The target is an HNH endonuclease.

Target sequence: MSFEFTEEYKTYIKSPRWKAVCQRAYATYGKRCMACGSPRKLQVHHATYDRFGRELIADLRVVCDKCHRAIHAMHRANRKVSLMLVTQRYILAKRARG

Starting binder: MSKKELEKVGKKILKELSKKPDPSPKEIQKVLKKHLKKIKGLSKRQIDIASSPLTVVYVQRMLEKKGEKALAKFGKNFALLIKVVQ

None of these binders has been made or tested; all structures and binding outcomes are predictions.

## Candidate 1: R61I

Does the starting binder, our first running best, tolerate R61I without losing affinity?

Result: No, predicted affinity falls. Binder R61, on helix 4, forms salt bridges with target D50 and D59 and rests against M84. Isoleucine has no charge to offer this acidic pair, which may be why the variant has no reliable modelled pose.

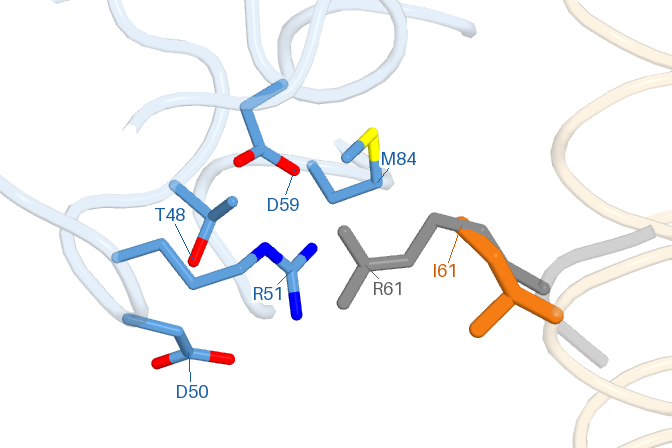
R61I laid onto the earlier pose, with the old side chain gray, the new one orange, and target T48, D50, R51, D59 and M84 blue. Only one of the repeated predictions is pictured each time, with dashes for its possible hydrogen bonds; the text goes by what most predictions agree on, which may be fewer bonds.

## Candidate 2: A50L

Does A50L make this a better or a worse binder?

Result: A far better one, by prediction, and the new running best. On helix 3, alanine makes no steady target contact, while leucine just grazes target L92. Binder T55 also loses its hydrogen bond to target Q88. Extra hydrophobic surface may help, but these contacts don't explain so large a gain.

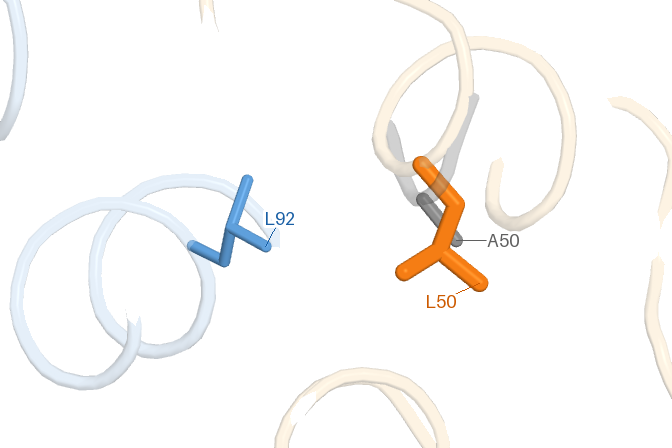
A50L beside target L92.

## Candidate 3: V84Y

Would the V84Y variant outcompete the running best for the target?

Result: No, it is predicted to lose badly. On helix 5, valine sits against target A93, and its backbone hydrogen-bonds to target R97. The variant cannot be placed with confidence, perhaps because an aromatic ring is too large for this spot.

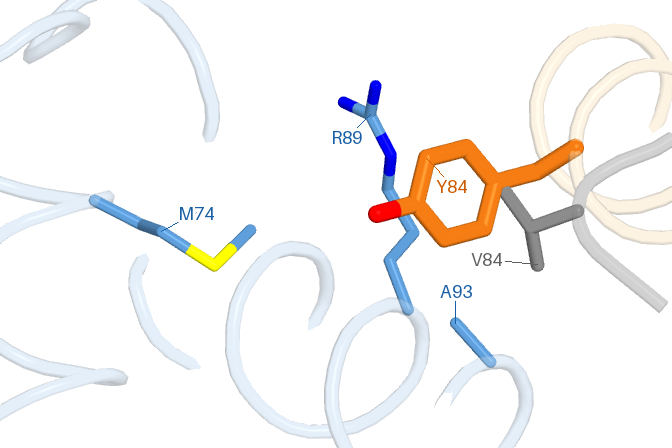
V84Y with target M74, R89 and A93.

## Candidate 4: R61E

Would dropping R61E from the panel mean missing a better binder?

Result: No, predicted binding declines sharply. Glutamate gains a salt bridge to target R51, but faces like charges at target D50 and D59, which probably repel it. Binder E64 also loses its own bridge to R51, and binder L54 its packing against target Q88 and L92.

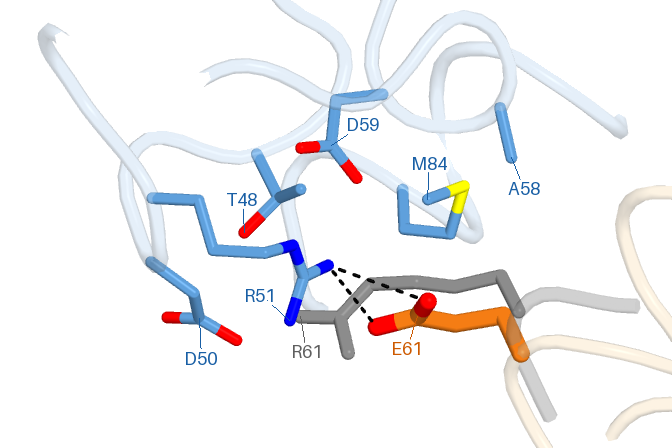
R61E among target T48, D50, R51, A58, D59 and M84.

## Candidate 5: I49E

Is I49E tolerated without loss of affinity?

Result: No, the predicted loss is large. Binder I49, on helix 3, lies against target R95 and A96, and glutamate leaves no dependable pose. An acid near arginine looks attractive, but this patch probably rewards nonpolar contact with alanine and with arginine's carbon chain.

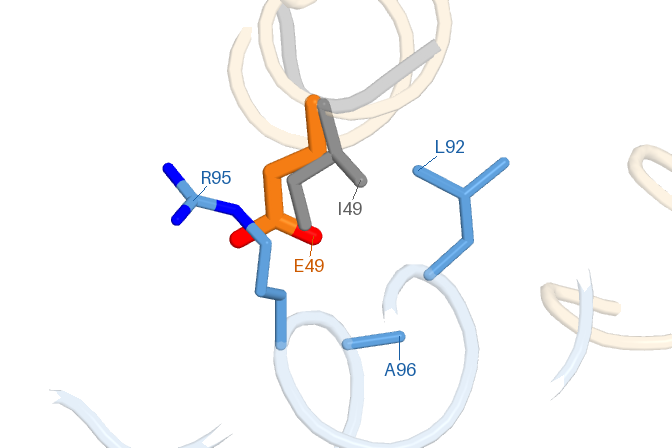
I49E laid onto the earlier pose, with target L92, R95 and A96.

## Candidate 6: I49F

Is the binder better or worse with I49F?

Result: Much worse, in the prediction. Phenylalanine is hydrophobic too, yet no convincing arrangement replaces isoleucine's fit against target R95 and A96. Together with I49E, this suggests that the position depends on shape as well as nonpolar character.

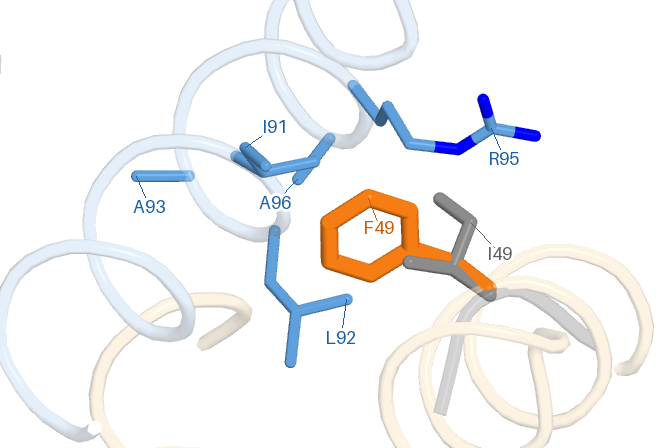
I49F laid onto the earlier pose, with target I91, L92, A93, R95 and A96.

## Candidate 7: E64R

Would E64R beat the running best to the target?

Result: No, it is expected to lose by a wide margin. Binder E64, on helix 4, forms a salt bridge with target R51. Arginine puts two positive charges together instead, a likely source of repulsion. Binder R61 picks up contact with target T48, but binder L54 stops packing against target Q88 and L92.

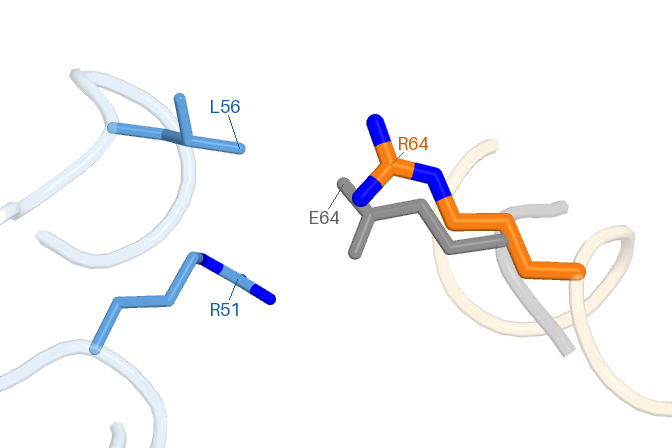
E64R near target R51 and L56.

## Candidate 8: L50I

If we skip L50I, do we miss a better binder?

Result: No, computed binding is far weaker. Leucine only brushes target L92, yet its isomer leaves the pose uncertain. Isoleucine branches closer to the backbone and generally suits helices less well, which might matter, but that light contact alone cannot explain the drop.

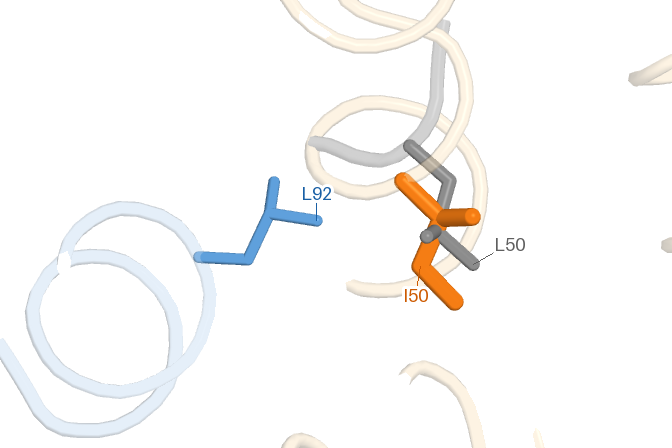
L50I beside target L92.

## Candidate 9: L54F

Can the binder take L54F and keep its affinity?

Result: No, modelled affinity drops. On helix 4, leucine nestles among target M34, R61, Q88, I91 and L92. Phenylalanine keeps M34 and I91, reaches R95 and makes a backbone hydrogen bond to Q88, but gives up the other packing. Binder V57 also loses target A58, suggesting that the ring fits awkwardly.

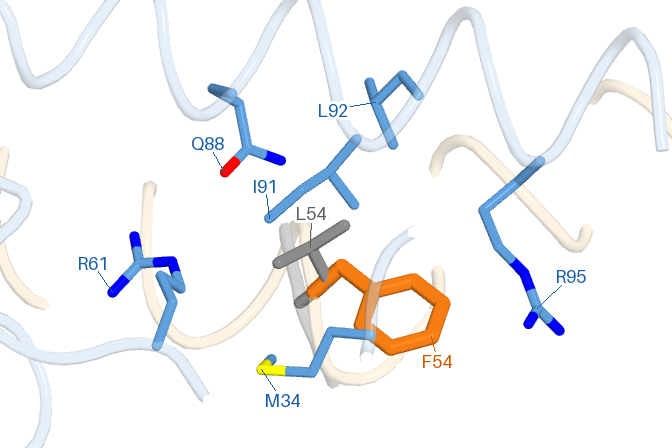
L54F among target M34, R61, Q88, I91, L92 and R95.

## Candidate 10: Y58Q

Does Y58Q strengthen or weaken binding?

Result: It greatly weakens predicted binding. The tyrosine, on helix 4, leans on target M84 and Q88, and with glutamine no trustworthy pose emerges. A flexible polar side chain probably cannot replace the broad packing surface of the ring.

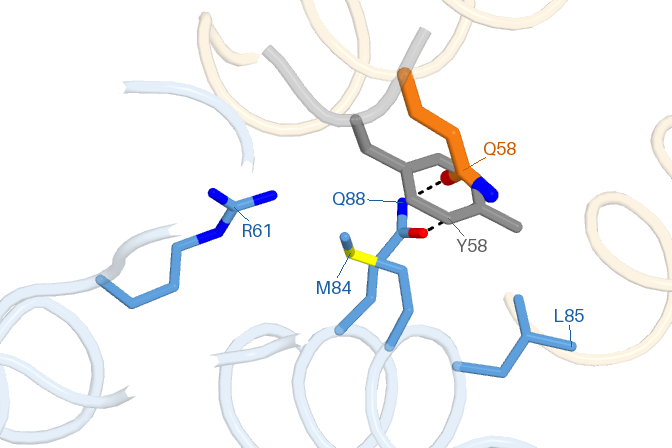
Y58Q with target R61, M84, L85 and Q88.

## Candidate 11: E64L

Would the E64L variant win against the running best?

Result: No, it is predicted to lose. Leucine trades the salt bridge for glancing contact with target R51 and L56. Removing the negative charge costs less than reversing it with E64R, as expected if charge pairing is what counts here.

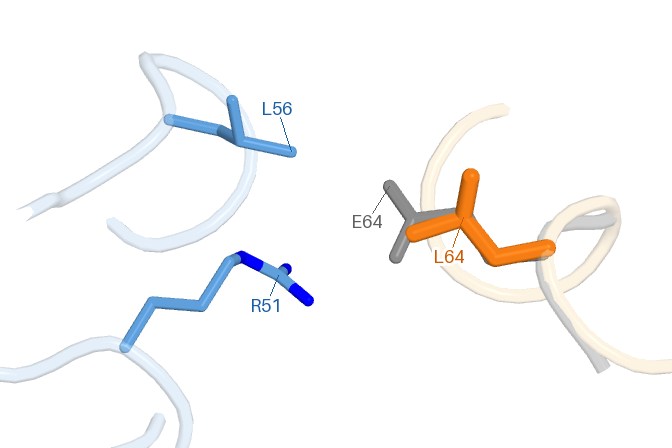
E64L near target R51 and L56.

## Candidate 12: R45Y

Would leaving out R45Y cost us a better binder?

Result: No, predicted binding falls steeply. Binder R45, on helix 3, hydrogen-bonds to the backbone of target R95 and A96 and presses against A96. Arginine is well suited to the exposed carbonyls near a helix end. Tyrosine likely cannot reproduce those bonds, and its pose is unresolved.

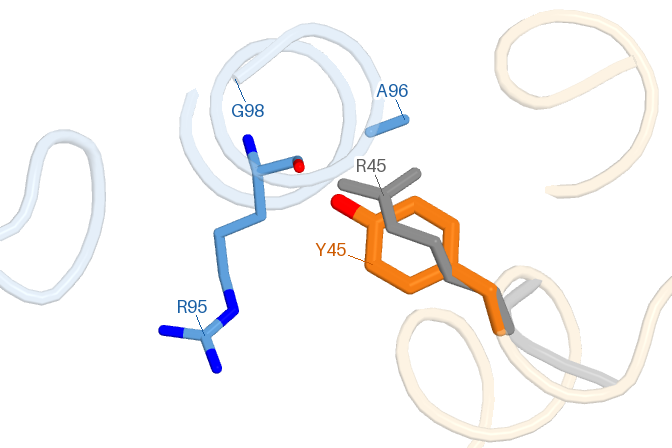
R45Y laid onto the earlier pose, with target R95, A96 and G98.

## Candidate 13: R45V

Does affinity hold up under R45V?

Result: No, computed affinity is far lower. Valine's side chain cannot form hydrogen bonds, and in a shifted pose it merely skims target T28. Binder I49 loses target A96, and binder L54 loses its packing with target Q88 and I91. The arginine seems to help hold the wider interface in register.

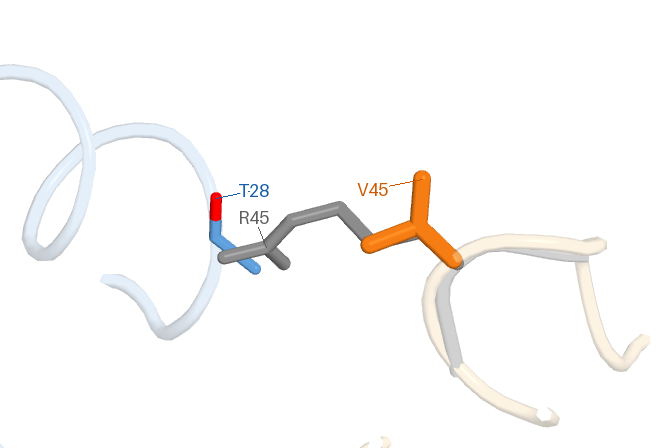
R45V near target T28, with the old binder laid onto the new pose.

## Candidate 14: N77T

Does N77T give a better or a worse binder?

Result: A worse one, by prediction. At this helix 5 position, asparagine and threonine both rest against target L85, so the contacts don't explain the difference.

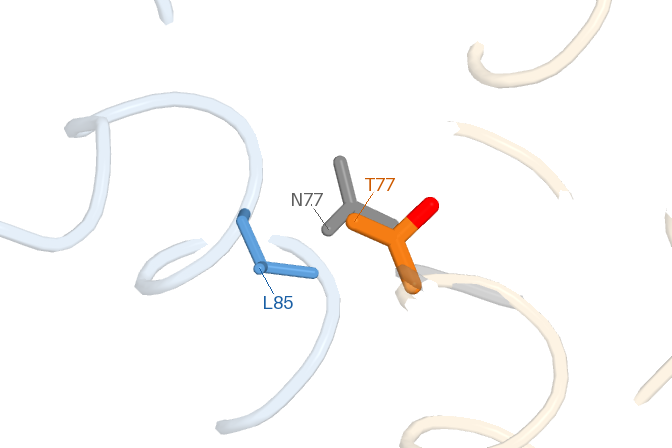
N77T beside target L85.

## Candidate 15: V85I

Could the V85I variant outcompete the running best?

Result: No, it is expected to fall far behind. Like valine, isoleucine on helix 5 contacts target L92 and A96. However, binder positions 84 and 85 both lose backbone hydrogen bonds to target R97, and binder L54 loses target M34. One extra carbon may be enough to disturb a close fit.

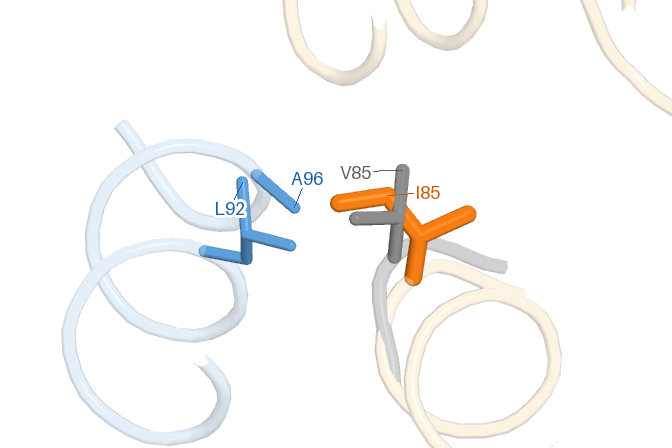
V85I with target L92 and A96.

## Candidate 16: V85K

Would we overlook a better binder by dropping V85K?

Result: No, modelled binding is much weaker. Lysine brings a long, charged chain to the spot where valine meets nonpolar target L92 and A96, and no clear pose results. Both edits here point to a need for something compact and hydrophobic.

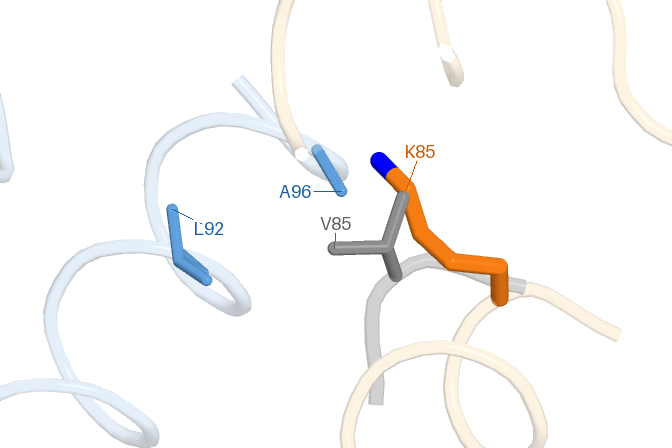
V85K laid onto the earlier pose, with target L92 and A96.

## Candidate 17: V57A

Is V57A tolerated without loss of affinity?

Result: Yes, and predicted affinity even improves, making A50L+V57A the running best. On helix 4, alanine keeps valine's contact with target A58 but lets go of Y29. Binder R61 gains packing with target D50 and loses its bridge to D59. Binder V84 gains target L92 and loses its backbone bond to R97, while binder I49 loses target A96. A smaller side chain may let the helix settle more comfortably, though these mixed changes offer no clear explanation.

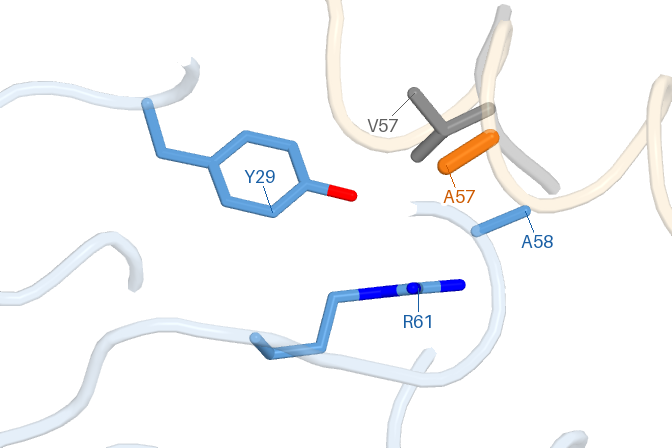
V57A with target Y29, A58 and R61.

## Candidate 18: R45W

Is the running best better or worse with R45W?

Result: Far worse, in the prediction. Arginine still hydrogen-bonds to the backbone of target R95 and A96, whereas the tryptophan variant has no credible pose. With tyrosine and valine also faring poorly, arginine's reach and multiple hydrogen bond donors seem to matter more than bulk.

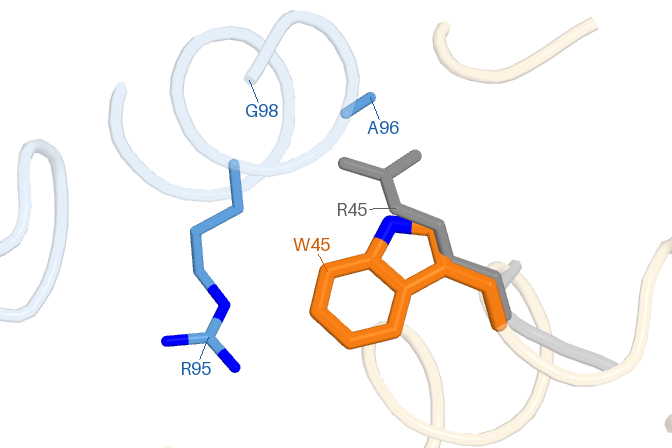
R45W laid onto the earlier pose, with target R95, A96 and G98.

## Candidate 19: L54S

Would the L54S variant outcompete the running best?

Result: Yes, it is predicted to, and the edit is kept. Serine gives up most of leucine's packing, retaining target I91, and hydrogen-bonds to target Q88, which leucine bonds to through its backbone. Nearby, binder T55 regains its hydrogen bond to Q88, binder Y58 adds contact with target L85, and binder Q60 meets target A58. A small polar residue may allow its neighbours on helix 4 to engage more fully.

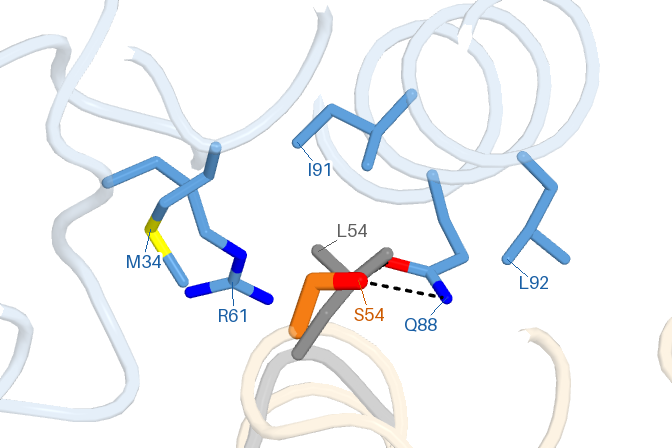
L54S among target M34, R61, Q88, I91 and L92.

## What this target wants

The best design overall is A50L+V57A+L54S, predicted to bind far better than the start, with a confidently modelled interface.

Final binder: MSKKELEKVGKKILKELSKKPDPSPKEIQKVLKKHLKKIKGLSKRQIDILSSPSTVAYVQRMLEKKGEKALAKFGKNFALLIKVVQ

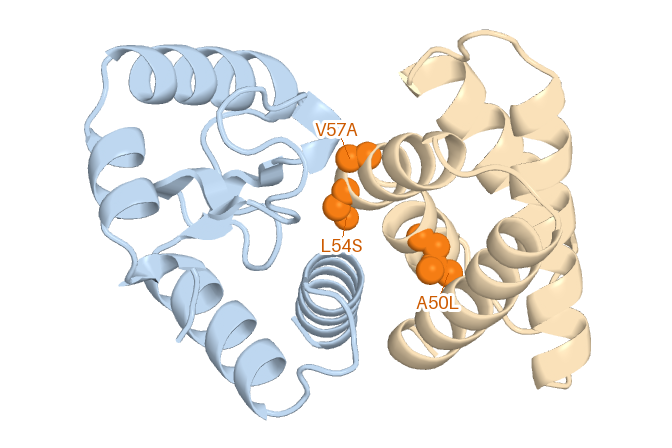
The final complex, with the target pale blue, the binder pale orange, and the side chains changed by A50L+V57A+L54S as orange spheres.

On binder helix 3, the predictions favor arginine at 45 to bond with the backbone of target R95 and A96, and isoleucine at 49 to pack beside it. They also strongly favor leucine at 50, for reasons the contacts leave open.

On helix 4, they favor small side chains at 54 and 57, with binder S54 and T55 hydrogen-bonding to target Q88, and a tyrosine at 58 lying across target M84, L85 and Q88. Charges do best when complementary: binder R61 with target D50, and binder E64 with target R51.

On helix 5, they favor compact valines at 84 and 85 against the patch around target L92, and asparagine over threonine at 77. Binder L81 packs widely here, though no candidate tests it.

The changes to avoid, by these predictions, are replacing binder R45 or Y58, removing or reversing the charges at 61 and 64, putting charge at 49 or 85, and adding bulk at 49, 54, 84 or 85.